# Editing a minibinder against a Campylobacter chain-length determining protein

The target is a chain-length determining protein from Campylobacter, or possibly one domain of it.

Target sequence: MQDKNVVKQKIEAILKARGEFFTELDRQVPKKNGTDVFDFDAVKKADLKEIYARFYAYDYSLRKLLPDVYDAFDVNFNV

Starting binder: SNKGYKIFMRHLYSAFRENSKLVLELADLLEEKAPELKEKVEEIREEMEALRKQIEELYEEIFEEEDDDDQ

This is the structural model for those sequences.
Amino acid sequence: MQDKNVVKQKIEAILKARGEFFTELDRQVPKKNGTDVFDFDAVKKADLKEIYARFYAYDYSLRKLLPDVYDAFDVNFNV
Amino acid sequence: SNKGYKIFMRHLYSAFRENSKLVLELADLLEEKAPELKEKVEEIREEMEALRKQIEELYEEIFEEEDDDDQ
């Protein structure tokens, strides 16, 4: 009945946590010349580059899941 | 510098941990709600869990070595 509201709250929390991840990166990693692309070579932190690469793939898999969640629970989201 | 980087990495890890916990809970809810999607959800869950494990292993190396990285 109100599982739609619970799902919406979880999606909001997921997107907030995802946003915090990128906000922390933005604080530490410069962008490539005139772009929004992170320049991990400029910071010379190989472990951070590797973590970002896996998180990016993880985030892509998450983004494959979300449309089915939106459809199954009839949730509209603008983030 | 190195201490600041480790604090940054812990914050980044915390954000990732919260995200991954909530996503797994969401996948469970989707499987329950839409059982016809079970195979698709399980495939995506396996992909995400494999990536999550790889991320966790990278963080374990960072945190395990944090006392040794001050050289």

All structures and changes in binding described here are computed predictions, not measurements.

## 1. F8W+E25R+V41A

The predicted interface after F8W+E25R+V41A is far less stable, so the starting design remains the baseline. There, binder F8 nestles among target E24, L25, Q28 and L48, binder E25 forms a salt bridge with target K10, and binder V41 only grazes the target. The variant cannot be placed reliably, leaving no new contacts to inspect. Tryptophan may crowd its site and arginine may repel the target lysine, but neither effect is isolated.

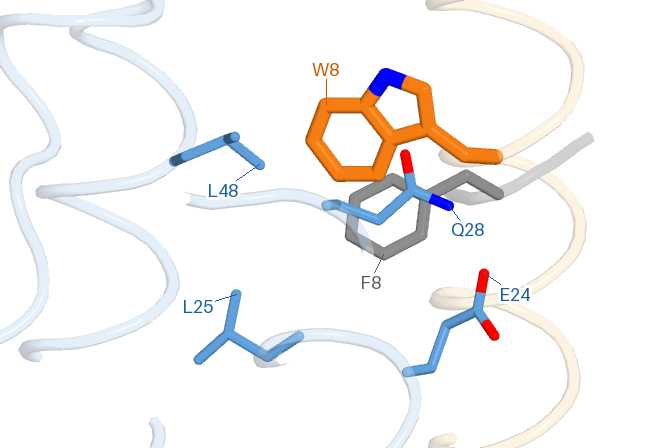
F8W beside target E24, L25, Q28 and L48, with the old side chain in gray, the new one in orange and target residues in blue. In every panel, a dashed line is a polar contact in that particular model; the description keeps to bonds found in a majority of the models.

## 2. L12I

The L12I variant is predicted to bind about as tightly as the baseline and is not kept. On the binder's first helix, leucine touches target F21 and L25, whereas isoleucine touches target F21 and E24. Nearby, binder A15 loses target E20 and binder F16 loses target F21. A hydrophobic residue of the same size seems acceptable despite this reshuffling.

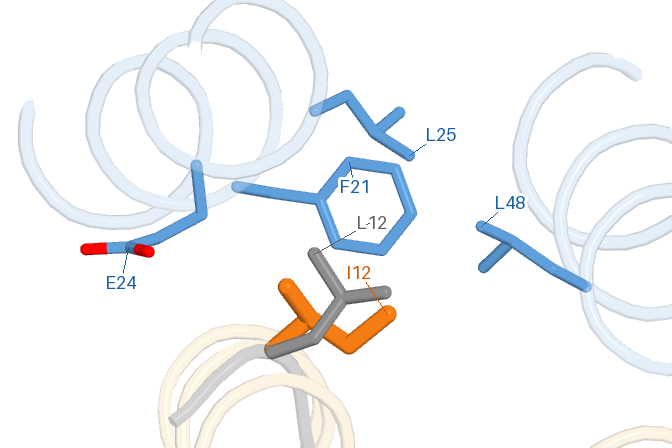
L12I with target F21, E24, L25 and L48.

## 3. L29V+L37N

The takeaway for L29V+L37N is that predicted binding deteriorates, and the baseline stands. Late in the first helix, valine trades leucine's contact with target K10 for target Q2 and F73. In the binder's loop, asparagine only brushes target D68, against which leucine rested. Both edits remove nonpolar surface, and either could be responsible.

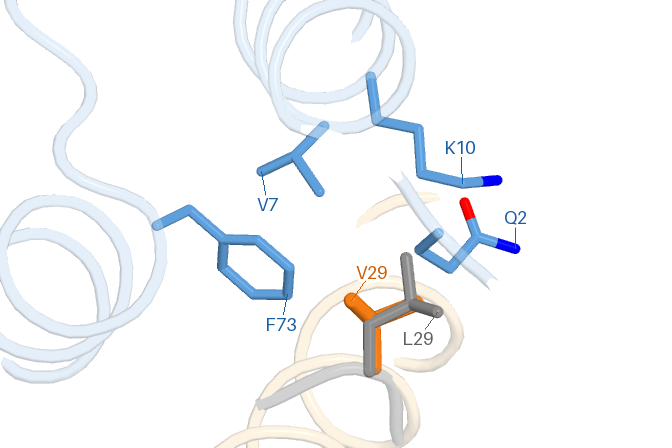
L29V with target Q2, V7, K10 and F73.

## 4. H11R+A27V

After H11R+A27V, the modelled interface is more stable, and both edits enter the baseline. Arginine lies against target E24, as histidine did. Its positive charge should suit that acidic neighbour, although no salt bridge appears. Binder A27 skimmed target L65, while valine makes no consistent contact.

Elsewhere, binder N19, V23 and E25 gain packing against target F55, Y58 and K10, respectively. Binder Y5 loses its hydrogen bond to target D47, and binder F16 loses target Y58. These mixed changes do not reveal which edit helps.

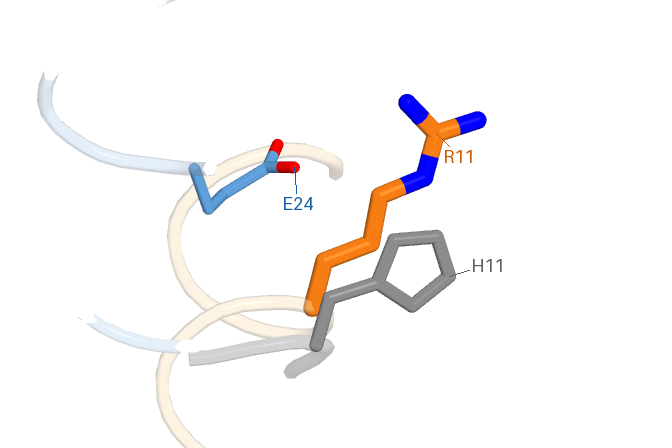
H11R with target E24.

## 5. F16M+M48K

The F16M+M48K variant is expected to bind far less tightly than the baseline and is dropped. Methionine at 16 keeps phenylalanine's contacts with target F21 and F55 and adds target I51. On the second helix, binder M48 touched target Y58, S61 and L62, but lysine retains only Y58. The salt bridge from binder E47 to target K64 also disappears, along with some packing elsewhere. Placing a charge in a largely nonpolar site is a likely cost, though losing the ring at 16 may contribute.

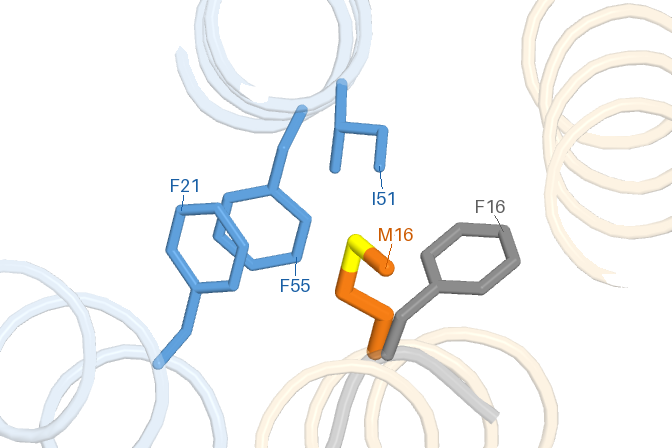
F16M with target F21, I51 and F55.

## 6. Y5L+L29V+A34V

For Y5L+L29V+A34V, predicted binding deteriorates sharply, and none of the edits is kept. Leucine at 5 gives up tyrosine's contact with target K45 and finds no steady replacement. Position 29 shifts from target V7, its partner in the current baseline, to target K10. In the loop, valine at 34 adds target A72 to alanine's contact with target F73, while binder N19 loses target F55. L29V has now appeared in two unfavorable variants, which makes it a suspect, though it was never alone.

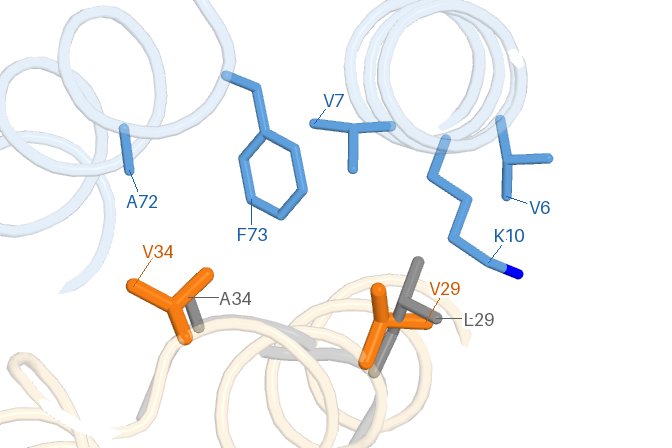
L29V and A34V with target V6, V7, K10, A72 and F73.

## 7. L12D+K33G

The computed interface after L12D+K33G is less stable, leaving the baseline unchanged. Aspartate at 12 keeps target F21 but loses target L25, and brings a charge to a hydrophobic patch. Glycine at 33 removes lysine's salt bridge to target D3 and only skims target Q2 and F73. Glycine also tends to loosen helices, so both edits have a plausible cost.

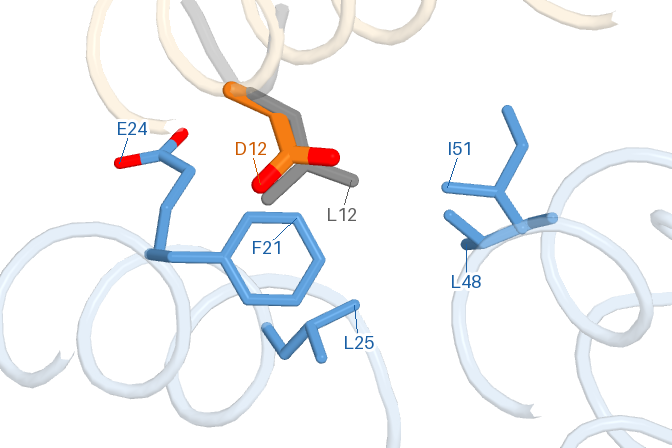
L12D with target F21, E24, L25, L48 and I51.

## 8. M48L+I55M

The M48L+I55M variant is predicted to bind about as tightly as the baseline, which stays in place. Leucine at 48 holds target Y58 and S61 but loses L62. Methionine at 55 keeps target R54 and F55 and also reaches I51, while other contacts come and go. The contrast with the M48K variant suggests that position 48 tolerates a new shape better than a charge, although the accompanying edits differ.

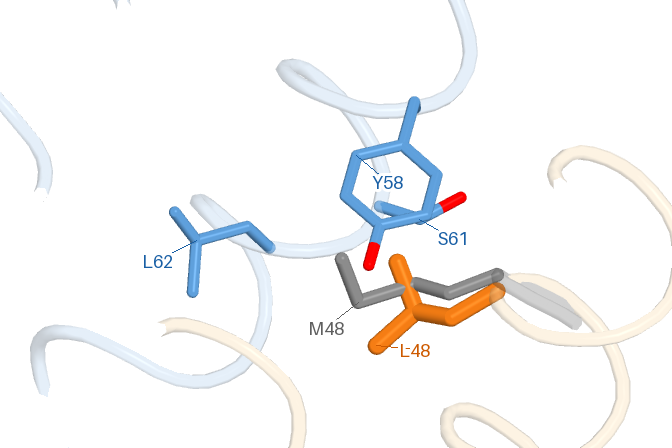
M48L with target Y58, S61 and L62.

## 9. A15Y+F16Y+V23F

The takeaway for A15Y+F16Y+V23F is weaker predicted binding, so it is set aside. Tyrosine at 15 touches target E20 and F21, just as alanine did. Tyrosine at 16 exchanges target F21 for Y58, phenylalanine at 23 exchanges target I14 for L65, and binder N19 loses target F55. A new salt bridge from binder R11 to target E24 does not rescue the variant. Together, these larger side chains may overfill a face that already fits closely.

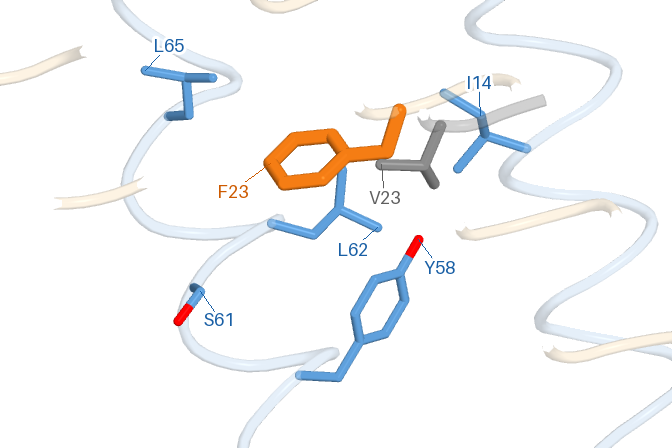
V23F with target I14, Y58, S61, L62 and L65.

## 10. N19Y

The predicted interface after N19Y is more stable, and this variant becomes the baseline. Midway along the first helix, asparagine touched target F55 and hydrogen-bonded to the backbone of target I14. Tyrosine gives up that bond but settles among target I14, A17, R18, F55, Y58 and L62, and hydrogen-bonds to target D59. Binder Y5 also regains its bond to target D47.

Because the edit comes alone, it earns the credit. The likely reason is that the ring fills a pocket that asparagine left partly empty, while the hydroxyl finds a polar partner.

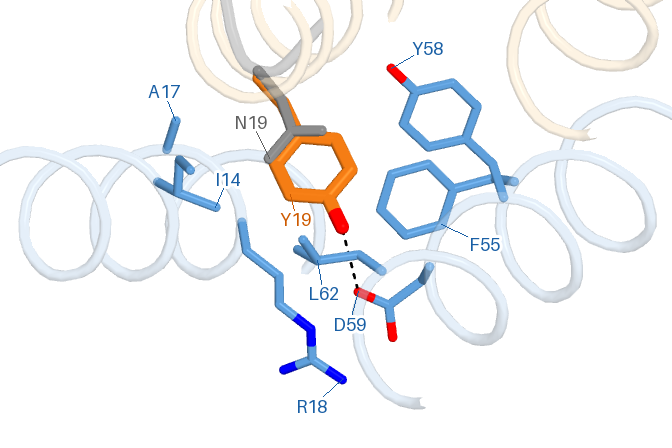
N19Y with target I14, A17, R18, F55, Y58, D59 and L62.

## 11. R52A

The R52A variant is expected to bind about as tightly as the baseline and is not carried forward. Both arginine and alanine make only glancing contact with target Y58, so this second-helix side chain appears to contribute little. New contacts from binder F16 to target Y58 and binder L29 to target K10 bring no clear benefit.

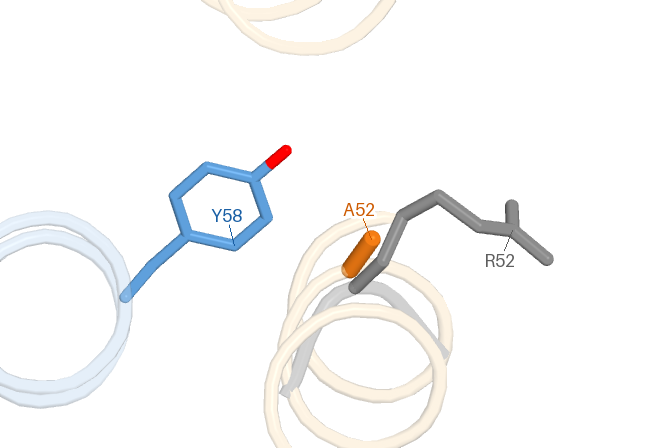
R52A with target Y58.

## 12. Y59S

With Y59S, predicted binding deteriorates, so the baseline keeps tyrosine. Its ring rests on target I51, which serine scarcely reaches. Binder F16 and S20 gain interactions with target Y58 without making up the difference. Covering the target isoleucine seems to matter, even this far along the second helix.

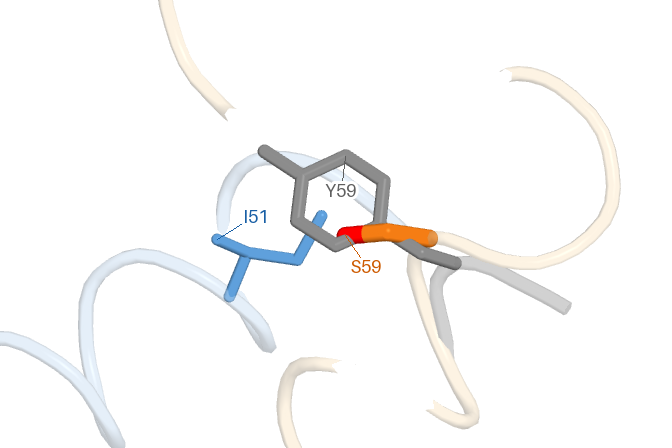
Y59S with target I51.

## 13. I44T

After I44T, the modelled interface is about as stable as before, and the baseline is retained. Threonine preserves isoleucine's contacts with target S61 and L65 but loses K64. Binder K40 loses its hydrogen bond to the target K64 backbone and its contact with target L65, while binder L37 gains target V69. This partly polar site apparently accepts a smaller branched residue.

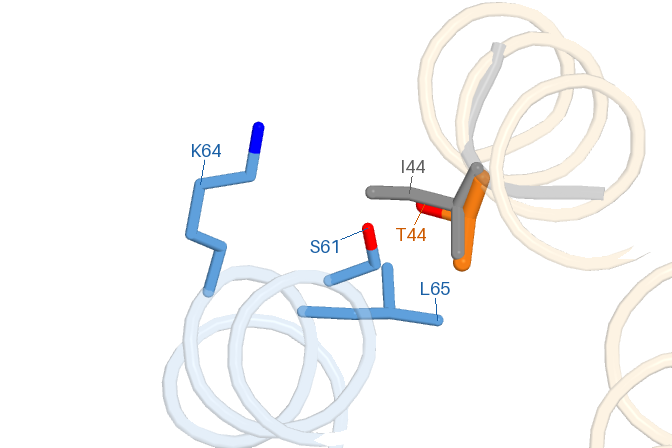
I44T with target S61, K64 and L65.

## 14. F8Y+Q54E

The F8Y+Q54E variant is predicted to bind less tightly than the baseline and is discarded. Tyrosine at 8 gains a hydrogen bond to the backbone of target E24 but loses target L25. Glutamate at 54 replaces glutamine's hydrogen bond to target R54 with a salt bridge, and binder R11 forms another with target E24. Polar groups must shed water to pair up, so these additions may yield too little to offset the lost hydrophobic contact.

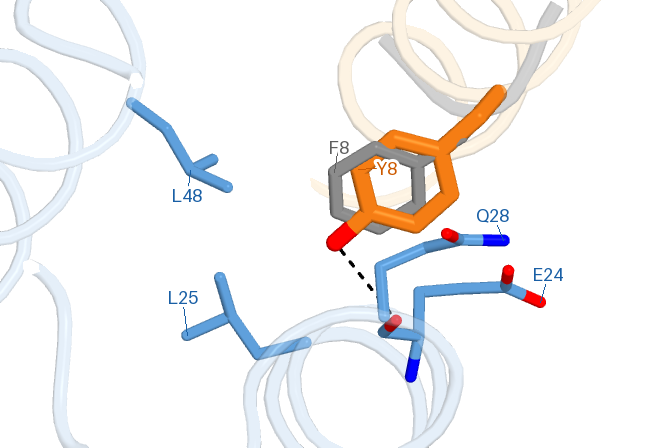
F8Y with target E24, L25, Q28 and L48.

## 15. S20D+L24M+L29F

The takeaway for S20D+L24M+L29F is that predicted binding improves, and all three edits join the baseline. Where leucine at 29 touched target V7, phenylalanine spreads across target D3, V6, V7, K10 and F73. Aspartate at 20 keeps serine's contact with target Y58 and adds a hydrogen bond to it. Position 24, previously without a steady partner, just grazes that same tyrosine.

The gain survives the loss of salt bridges from binder E25 to target K10 and binder K33 to target D3. Fuller packing at 29 would fit both this result and the poorer L29V variants, but the edits' contributions cannot be separated.

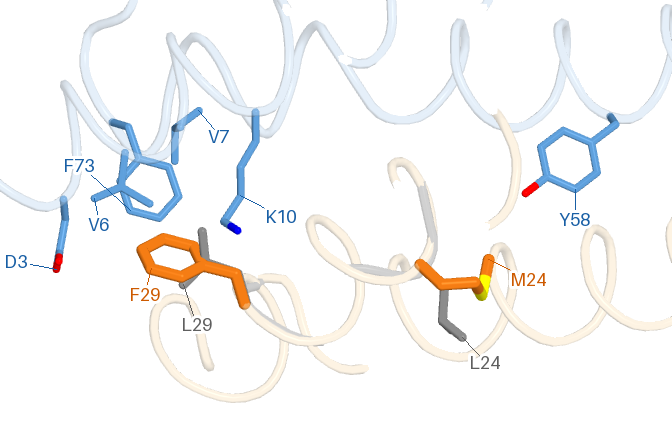
L29F and L24M with target D3, V6, V7, K10, Y58 and F73.

## 16. K33R+E47D+Y59I

The computed interface after K33R+E47D+Y59I is about as stable as before, so the edits are not adopted. Arginine at 33 replaces lysine's packing against target D3 and F73 with a salt bridge to D3. The shorter aspartate at 47 loses the hydrogen bond to target S61 and the salt bridge to target K64. Isoleucine at 59 still covers target I51, unlike serine, suggesting that hydrophobic bulk matters more there than a ring.

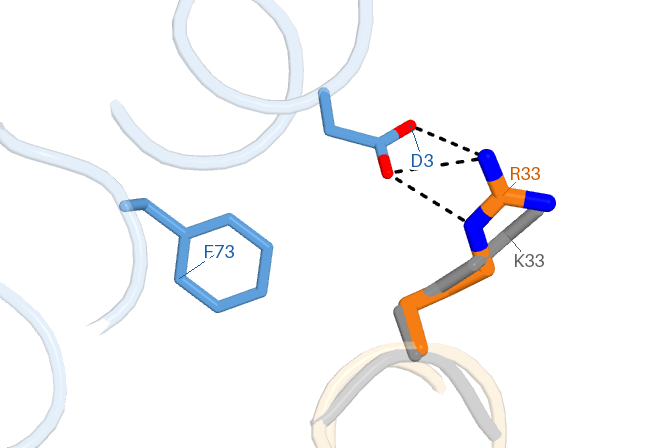
K33R with target D3 and F73.

## The final design

The best design carries H11R+N19Y+S20D+L24M+A27V+L29F. It is predicted to bind far better than the starting design, and its interface is modelled with confidence.

Final binder: SNKGYKIFMRRLYSAFREYDKLVMELVDFLEEKAPELKEKVEEIREEMEALRKQIEELYEEIFEEEDDDDQ

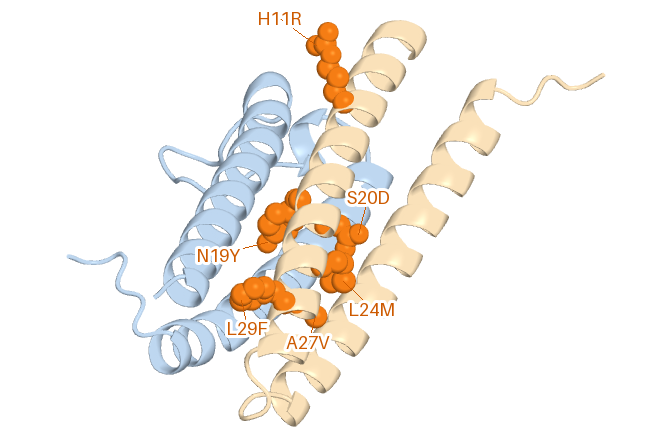
The whole final complex, with the target in pale blue, the binder in pale orange and side chains that differ from the start as orange spheres.

## What this target wants from a binder

The predictions favor two helices presenting a long hydrophobic face to the target's helices. The clearest gain is tyrosine at binder position 19, with its ring among target I14, F55, Y58 and L62 and a hydrogen bond to target D59. Grouped edits give less direct support to phenylalanine at 29 near target V7 and F73, a hydrogen-bond acceptor at 20 for target Y58, and arginine at 11 beside target E24.

Along the rest of the binder, the predictions favor keeping phenylalanine at 8 and 16, nonpolar side chains at 12, 48 and 55, and enough hydrophobic bulk at 59 to cover target I51. Binder positions 44 and 52 are more forgiving.

They argue against shrinking position 59 to serine and, more tentatively, against charges at 12 or 48, valine at 29, and enlarging 15, 16 and 23 together. Salt bridges are gained in weaker variants and lost in a stronger one, so well-fitted hydrophobic packing appears the better guide to predicted binding.